Researcher: The target is 7,8-dihydro-8-oxoguanine triphosphatase from Bacillales, possibly just one domain of it.

Target sequence: MFNYTICFIRQGDKLLLINRVKAPNMGLWNGVGGKLEPGETLLRGIAREIHEETGLTLSEASIQPAGVVRWVSGSYDSGMYVFYSELPEEQQQLATPLAVSEGILMWHNIAWVLDEQNEGVAHNLKYFLPDVLAGTYSLEHIFTYNDQDQLTDYRAEKLQPYAHTRP

Starting binder: MREKIEKLLDHFIERVEIEFLKEVLEELKEEYIEEALKSGSDDPLEEARKKAKKAIKKMEPDREDMSFLD

The two are predicted to dock like this:
């Protein structure tokens, strides 16, 4: 069971990303999201985080569940629910760059985000985001780290029945 | 008609295998009902069926038995 959410918001060929002022991922571009509040349901939680961080009010039906990301080591095993939302191209685009309390929001070209030499995004995005953008929403993306928090393995597996149940 | 749509959606949700999707659909059920009733469609039940079926196929694409969607 996980208490974290992340959402990638697309419009045209760009993703709305946030560069956070605090760890983890300080100084790196990542999806919007955060920790669920006690008793908060999944769609309500990610919609609230989107509104708090970007000012956007997305209908819950427009927010696609898009898989799970796990991070695993000898000392931790946790993860987050991944969501994806595609805004209509004709919709007025949120003006960026935009300074918010959590950091800086900006639209980034998907090609830039996924460039193999790009070190400005959270390290795991290049592994799982291509599947999300291709419409493959049924995967669990598993990142394994050693005791020094260095990535040692990545694999994607089909989500299993009754996996990641919240109590 | 509302009751028919709700019964259909409850039937679908009960048979979803991935708990992440089941929780999402439980949360969306009322919105699916309201959208179908407000659609102006001649067949609101089929509108709701199409939405739920699409959501299930996106998250459970390799499921062998999809007959419960019919």
């Amino acid at each position: 069971m996980f208490n974290y959410t992340i959402c990638f918001i697309r419009q045209g060929d760009k993703l709305l990303l946030i560069n956070r002022v605090k760890a983890p991922n300080m100084g790196l571009w990542n999806g919007v999201g955060g920790k669920l509040e006690p008793g908060e349901t999944l769609l309500r939680g990610i919609a609230r985080e989107i509104h708090e961080e970007t000012g956007l009010t997305l209908s819950e039906a427009s927010i696609q569940p898009a898989g799970v990301v796990r991070w695993v080591s000898g000392s931790y095993d946790s993860g987050m629910y991944v969501f994806y939302s595609e805004l209509p191209e004709e919709q007025q685009q949120l003006a960026t760059p935009l300074a918010v309390s959590e950091g800086i929001l900006m639209w980034h070209n998907i090609a830039w985000v996924l460039d193999e030499q790009n070190e400005g995004v959270a390290h795991n995005l290049k592994y799982f985001l291509p599947d999300v953008l291709a419409g493959t929403y049924s995967l669990e993306h598993i990142f394994t780290y050693n005791d020094q928090d260095q990535l040692t393995d990545y694999r994607a597996e089909k989500l299993q029945p009754y996996a990641h149940t919240r109590p | 008609m509302r009751e028919k749509i709700e019964k259909l959606l409850d039937h679908f949700i009960e048979r979803v295998e991935i708990e992440f999707l089941k929780e999402v659909l439980e949360e969306l059920k009322e919105e699916y009902i309201e959208e179908a009733l407000k659609s102006g469609s001649d067949d609101p039940l089929e509108e709701a069926r199409k939405k739920a079926k699409k959501a299930i196929k996106k998250m459970e694409p390799d499921r062998e038995d999809m007959s419960f969607l019919d």

Modeller: Every structure and effect here is computed, not measured, with each outcome resting on how a model rates the predicted interface.

Researcher: The first step mutates the binder's glutamate 27 to asparagine. From the second helix, Glu27 hydrogen-bonds to the target's Thr41 and the backbone of Leu43 and Arg44, and rests against Thr41 and Leu43, near the like-charged Glu60. What happens?

Modeller: By the model, binding becomes far less likely, so the starting binder remains the working design. The variant has no reliable placement. Glu27 seems to cap the start of a target helix, where exposed backbone NH groups welcome a negative charge, and asparagine is both shorter and neutral.

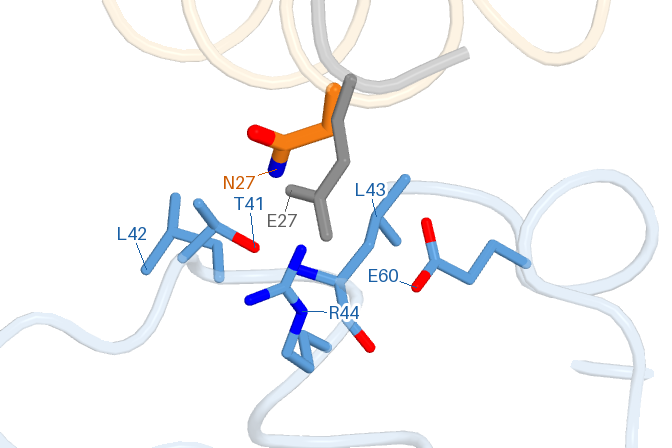
Glutamate 27 to asparagine near target Thr41, Leu43 and Arg44, with the old side chain gray, the new one orange and target residues blue. These views use one predicted model apiece and draw its polar contacts as dashes; the discussion ignores those that don't recur across predictions.

Researcher: What about glutamate 27 to leucine, at the same hydrogen-bonded site?

Modeller: It is much less likely to bind, by the model, and is dropped. Again no dependable pose emerges. Leucine could offer nonpolar contact to the target's Leu43, but its side chain cannot accept hydrogen bonds, which probably matter more here.

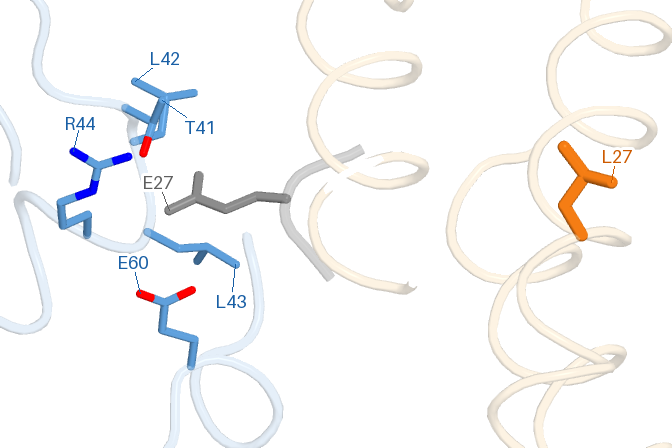
Glutamate 27 to leucine, overlaid on the earlier pose near target Thr41, Leu43 and Arg44.

Researcher: Next is glutamate 17 to aspartate. In a binder loop, Glu17 lies against the target's Pro161 and makes a backbone-to-backbone hydrogen bond with Tyr162.

Modeller: The predicted chance of binding falls steeply, and Glu17 stays. The model cannot place this variant with confidence. Aspartate keeps the charge, so length or the loop's preferred shape may matter.

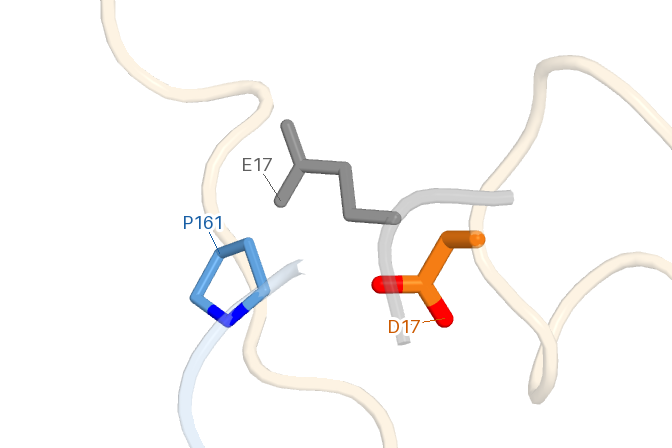
Glutamate 17 to aspartate, overlaid on the earlier pose beside target Pro161.

Researcher: And glutamate 23 to glutamine? Glu23, in the binder's second helix, leans on the target's Leu42.

Modeller: The model finds this more likely to bind, and it becomes the working design. Gln23 still meets Leu42, while the binder's Glu27 gains contact with that leucine and its Asp62 with the target's Lys158. A neutral amide may be easier to hold against a nonpolar side chain than a charge is.

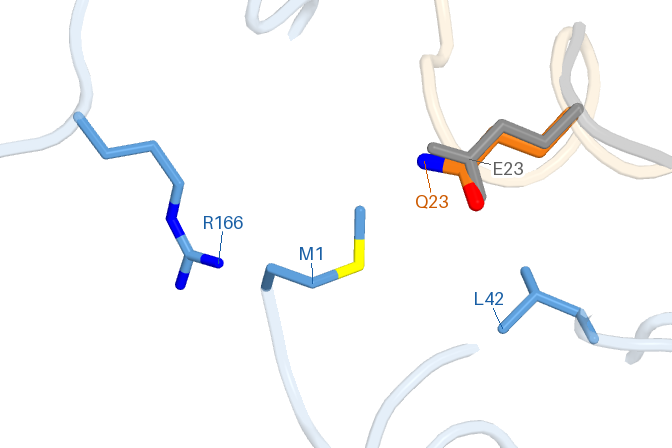
Glutamate 23 to glutamine, with target Met1, Leu42 and Arg166.

Researcher: Now valine 24 to phenylalanine. The binder's Val24 sits against the target's Leu43 and Pro65.

Modeller: Binding is far less likely in the prediction, so valine is kept. The ring retains those partners and reaches the target's Ile63 and Phe83, and the binder's Glu31 meets target Ala61, close to the like-charged Glu60. But Glu27 loses its contact with Leu42 and its hydrogen bonds to the Leu42 and Arg44 backbone. The added bulk probably shifts the helix and loosens the cap.

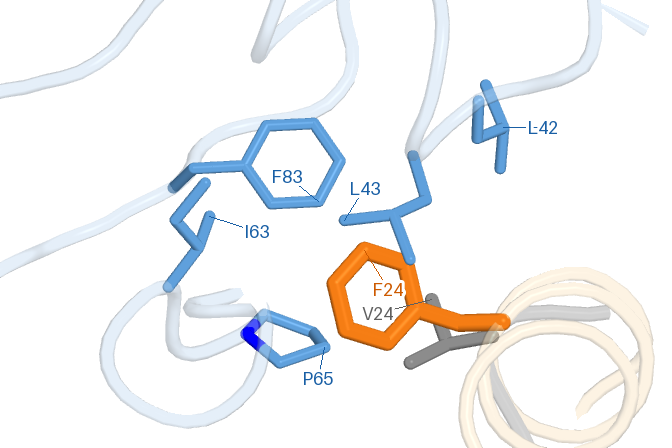
Valine 24 to phenylalanine, among target Leu43, Ile63, Pro65 and Phe83.

Researcher: How does glutamate 27 to glutamine fare? In the working design, Glu27 hydrogen-bonds to the target's Thr41 and the backbone of Leu42, Leu43 and Arg44.

Modeller: It is much less likely to bind, by the model, and goes no further. Gln27 still touches Thr41 and Leu43, but keeps only the hydrogen bond to the Leu43 backbone. With length preserved, this points to the carboxylate itself, whose charged oxygens both accept hydrogen bonds.

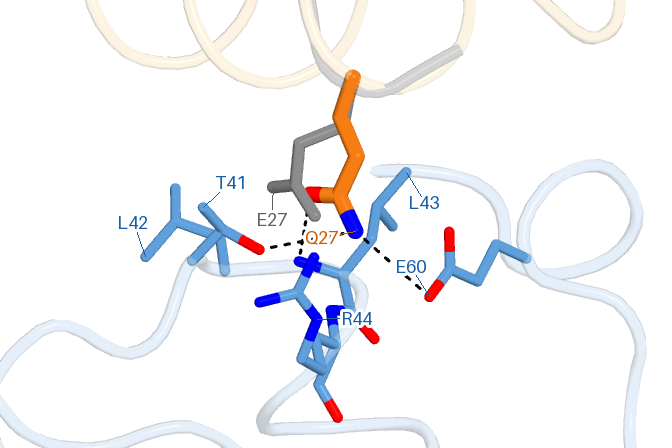
Glutamate 27 to glutamine, facing target Thr41, Leu42, Leu43 and Arg44.

Researcher: Then glutamate 17 to phenylalanine. The binder's Glu17 now only grazes the target's Pro161 and Tyr162.

Modeller: The model makes binding far less likely, leaving the working design unchanged. No trustworthy pose appears. Aromatic rings often stack well on proline, but nothing suggests that here, and Glu17's faint contacts don't explain the loss.

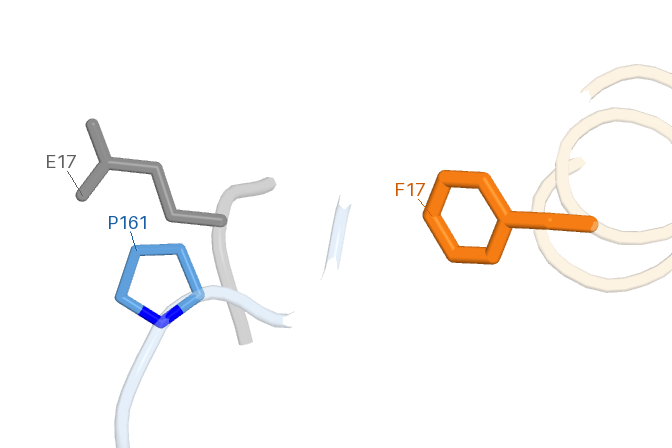
Glutamate 17 to phenylalanine, overlaid on the earlier pose beside target Pro161.

Researcher: Glutamate 27 to asparagine comes up again, now with Gln23 in the binder and Glu27 bonded along the target's Thr41 to Arg44.

Modeller: It is again far less likely to bind, by the model, and is discarded. Its placement is uncertain, so Gln23 apparently cannot make up for a weakened cap.

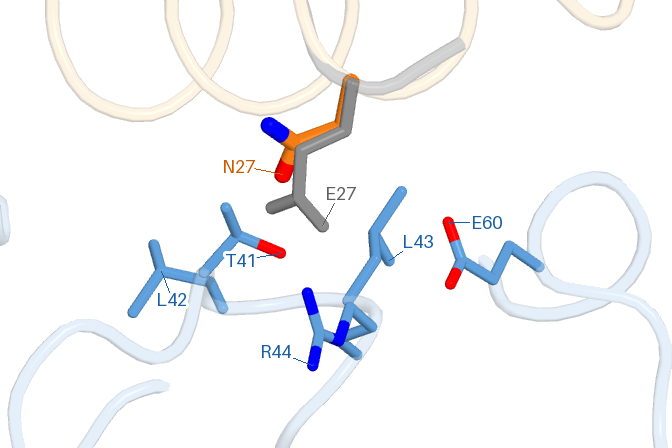
Glutamate 27 to asparagine, near target Thr41, Leu42, Leu43 and Arg44.

Researcher: What of methionine 59 to serine? From the binder's third helix, Met59 touches the target's Pro65 and Tyr137.

Modeller: Predicted binding becomes much less likely, so Met59 stays. Serine hydrogen-bonds to the target's Gln64 but gives up both earlier contacts. An exposed hydrogen bond, competing with water, is probably poor compensation for nonpolar packing.

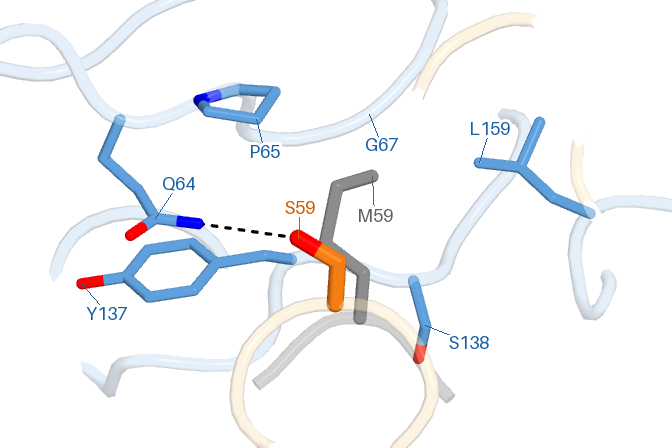
Methionine 59 to serine, with target Gln64, Pro65 and Tyr137.

Researcher: The next step is leucine 28 to phenylalanine. The binder's Leu28 nestles against the target's Leu43, Glu60 and Ala61.

Modeller: That is far less likely to bind, by the model, and is set aside. There is no convincing pose to inspect, but a broad, rigid ring may not fit where leucine does.

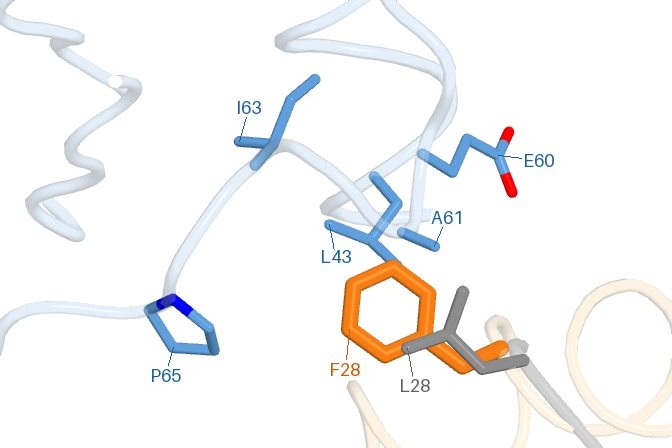
Leucine 28 to phenylalanine, near target Leu43, Glu60 and Ala61.

Researcher: And alanine 55 to leucine? Ala55, in the binder's third helix, has no consistent contact with the target.

Modeller: By the model, this one is more likely to bind, and it joins the working design. Leu55 reaches the target's Pro65, and the binder's Gln23 picks up target Met1. Leucine suits a helix and plausibly fills vacant space, extending the nonpolar cover that Phe20, Val24 and Met59 give that proline.

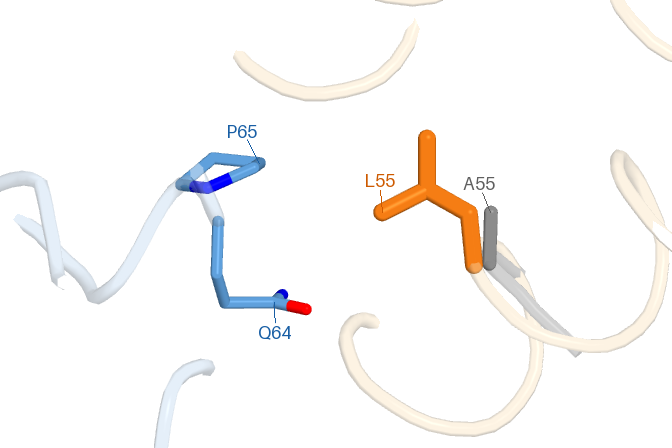
Alanine 55 to leucine, beside target Gln64 and Pro65.

Researcher: Now lysine 58 to alanine. The binder's Lys58 lies against the target's Tyr137.

Modeller: Binding becomes more likely in the model, and the mutation is carried forward. Ala58 merely brushes the target's Gln64, Tyr137 and Ser138. The binder's Ile18 gains target Gln160 and Pro161, while Gln23 loses Met1 and Met59 loses Tyr137. Removing a long, charged side chain may let the binder settle better, though these mixed changes leave the cause unclear.

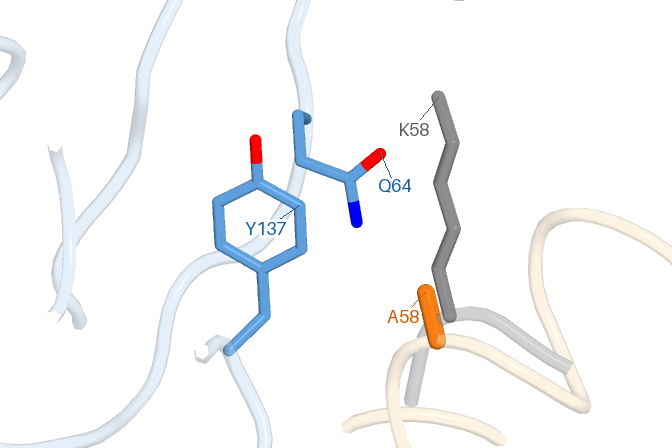
Lysine 58 to alanine, with target Gln64 and Tyr137.

Researcher: What about glutamate 17 to alanine, where the binder's Glu17 rests on the target's Pro161?

Modeller: The model rates it far less likely to bind, so Glu17 remains. It yields no reliable pose. A small side chain fails as the large ring does, so crowding alone seems an unlikely explanation.

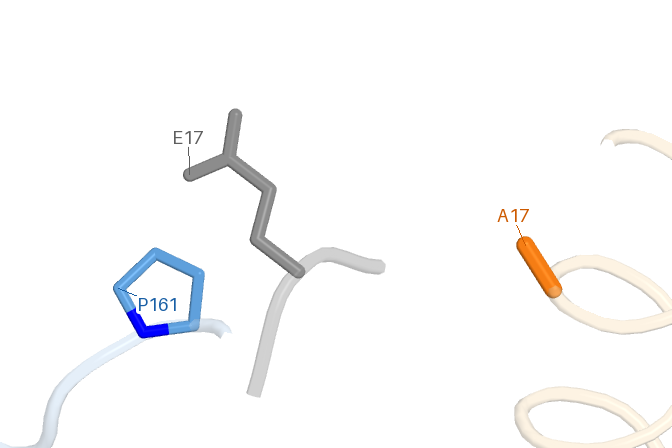
Glutamate 17 to alanine, overlaid on the earlier pose beside target Pro161.

Researcher: Next, arginine 63 to glutamate. Arg63 is in a binder loop and makes no lasting target contact.

Modeller: It is less likely to bind, by the model, and is not kept. Glu63 makes no lasting contact either, but the binder's Asp62 loses its packing against target Lys158, and Ile18 loses Pro161. Reversing the charge may unsettle this already acidic loop, an indirect effect at most.

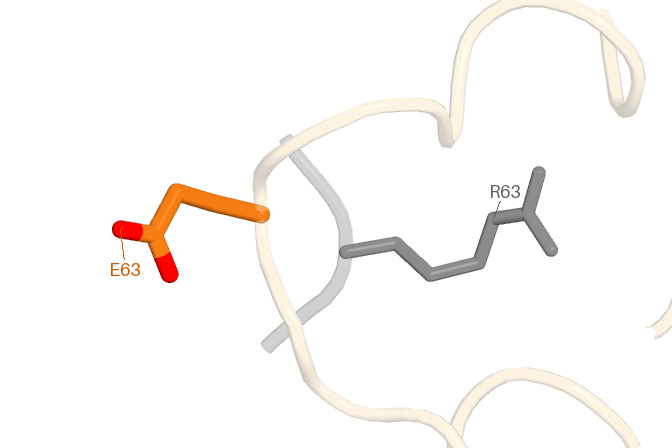
Arginine 63 to glutamate, with no target residue near enough to draw.

Researcher: And its neighbour, aspartate 62 to methionine? The binder's Asp62 touches the target's Lys158 and forms a salt bridge with it.

Modeller: The predicted likelihood of binding drops, so aspartate stays. Met62 still lies against Lys158 but cannot pair with its charge, which suggests the salt bridge adds something beyond contact.

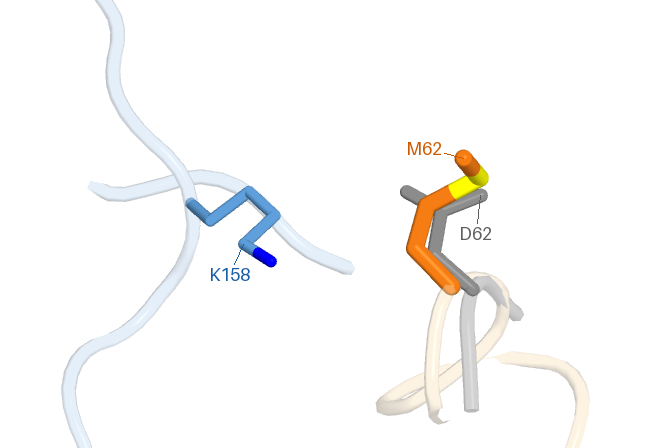
Aspartate 62 to methionine, beside target Lys158.

Researcher: How about alanine 58 to valine? The binder's Ala58 only skims the target's Gln64, Tyr137 and Ser138.

Modeller: By the model, it is about as likely to bind as the working design, which keeps alanine. Val58 and the binder's Met59 both gain contact with Tyr137. Lysine touches it from here too, so reaching that tyrosine seems to offer little.

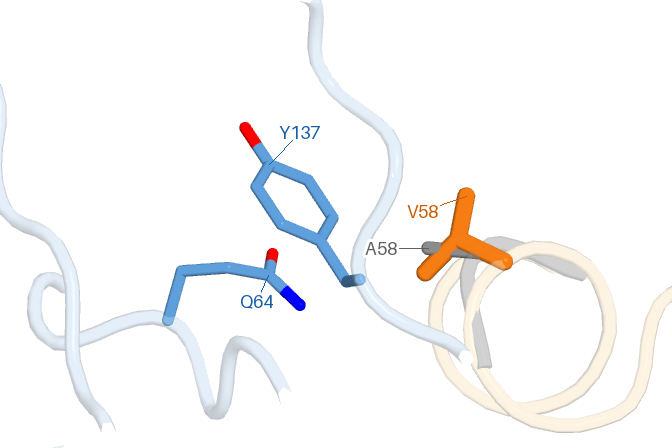
Alanine 58 to valine, with target Gln64 and Tyr137.

Researcher: Then glutamate 17 to serine, again at the binder's contact with target Pro161.

Modeller: Binding is much less likely, by the model, and the mutation is dropped. The pose is again undetermined. Acidic, aromatic, small and polar replacements all fare badly, and the contacts don't reveal why.

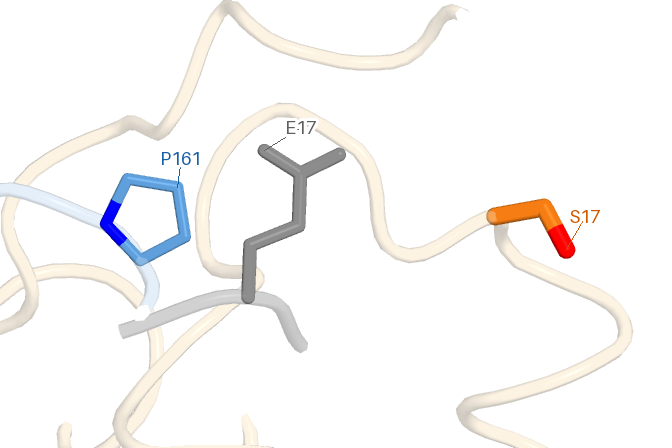
Glutamate 17 to serine, overlaid on the earlier pose beside target Pro161.

Researcher: Methionine 59 to serine returns, now with Leu55 and Ala58 in the binder. Met59's partner here is the target's Pro65.

Modeller: The model again finds it far less likely to bind, so methionine is retained. Ser59 hydrogen-bonds to target Gln64 and the binder's Ala58 meets Tyr137, but Ile18 loses Gln160 and Pro161. Leu55 apparently cannot replace methionine's cover of Pro65.

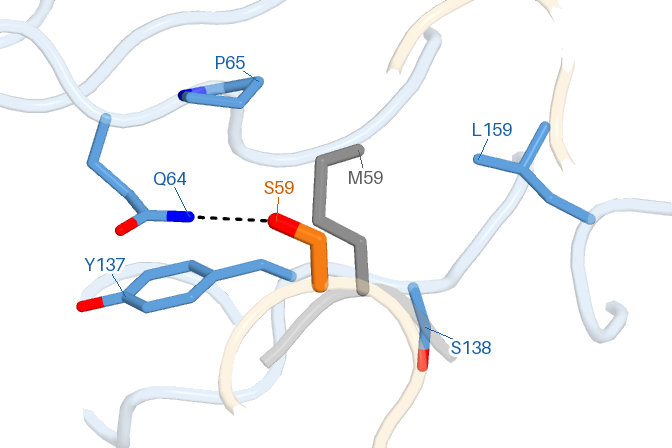
Methionine 59 to serine, near target Gln64, Pro65 and Tyr137.

Researcher: What about leucine 28 to lysine? The binder's Leu28 still touches the target's Leu43, Glu60 and Ala61.

Modeller: It is less likely to bind, by the model, and Leu28 stays. Lysine keeps Leu43 and hydrogen-bonds to the Glu60 backbone, without forming a salt bridge, and no longer packs against Glu60 or Ala61. The binder's Glu31 bonds to the Ala61 backbone, while Ile18 loses target Gln160 and Pro161. Together with phenylalanine, this suggests the site prefers a medium-sized nonpolar side chain.

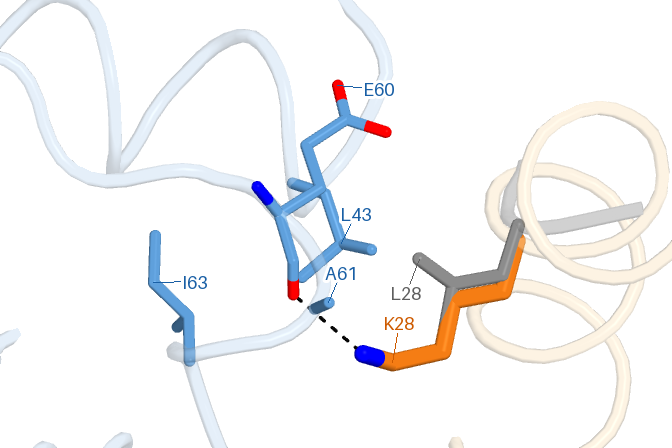
Leucine 28 to lysine, among target Leu43, Glu60, Ala61 and Ile63.

Researcher: Which design is best overall?

Modeller: The one combining glutamate 23 to glutamine, alanine 55 to leucine and lysine 58 to alanine. By the model, it is far more likely to bind than the start, and its interface is confidently predicted.

Final sequence: MREKIEKLLDHFIERVEIEFLKQVLEELKEEYIEEALKSGSDDPLEEARKKAKKLIKAMEPDREDMSFLD

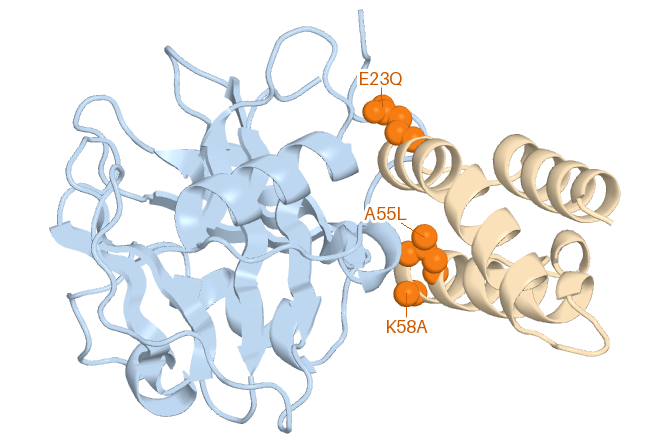
The final complex, with the target pale blue, the binder pale orange and side chains that differ from the start as orange spheres.

Researcher: So what does this target want from a binder?

Modeller: The predictions favor glutamate at binder position 27, hydrogen-bonded to the target's Thr41 and the backbone of Leu42 to Arg44. Beside it, they favor well-fitted nonpolar side chains: Val24 and Leu28 on the target's Leu43, and Leu55 and Met59 on Pro65. The binder's Phe20 spans target Leu42, Pro65, Gly67, Val68, Tyr81 and Phe83, and Ile18 lies along Leu159 to Pro161, though neither is tested by mutation.

Around the binder's rim, they favor neutral glutamine at 23, alanine or valine at 58, Asp62 paired with the target's Lys158, and Glu17, for reasons that remain unclear. They disfavor replacing either Glu17 or Glu27, phenylalanine at 24 or 28, lysine at 28, glutamate at 63, and trading Met59's packing for a serine hydrogen bond.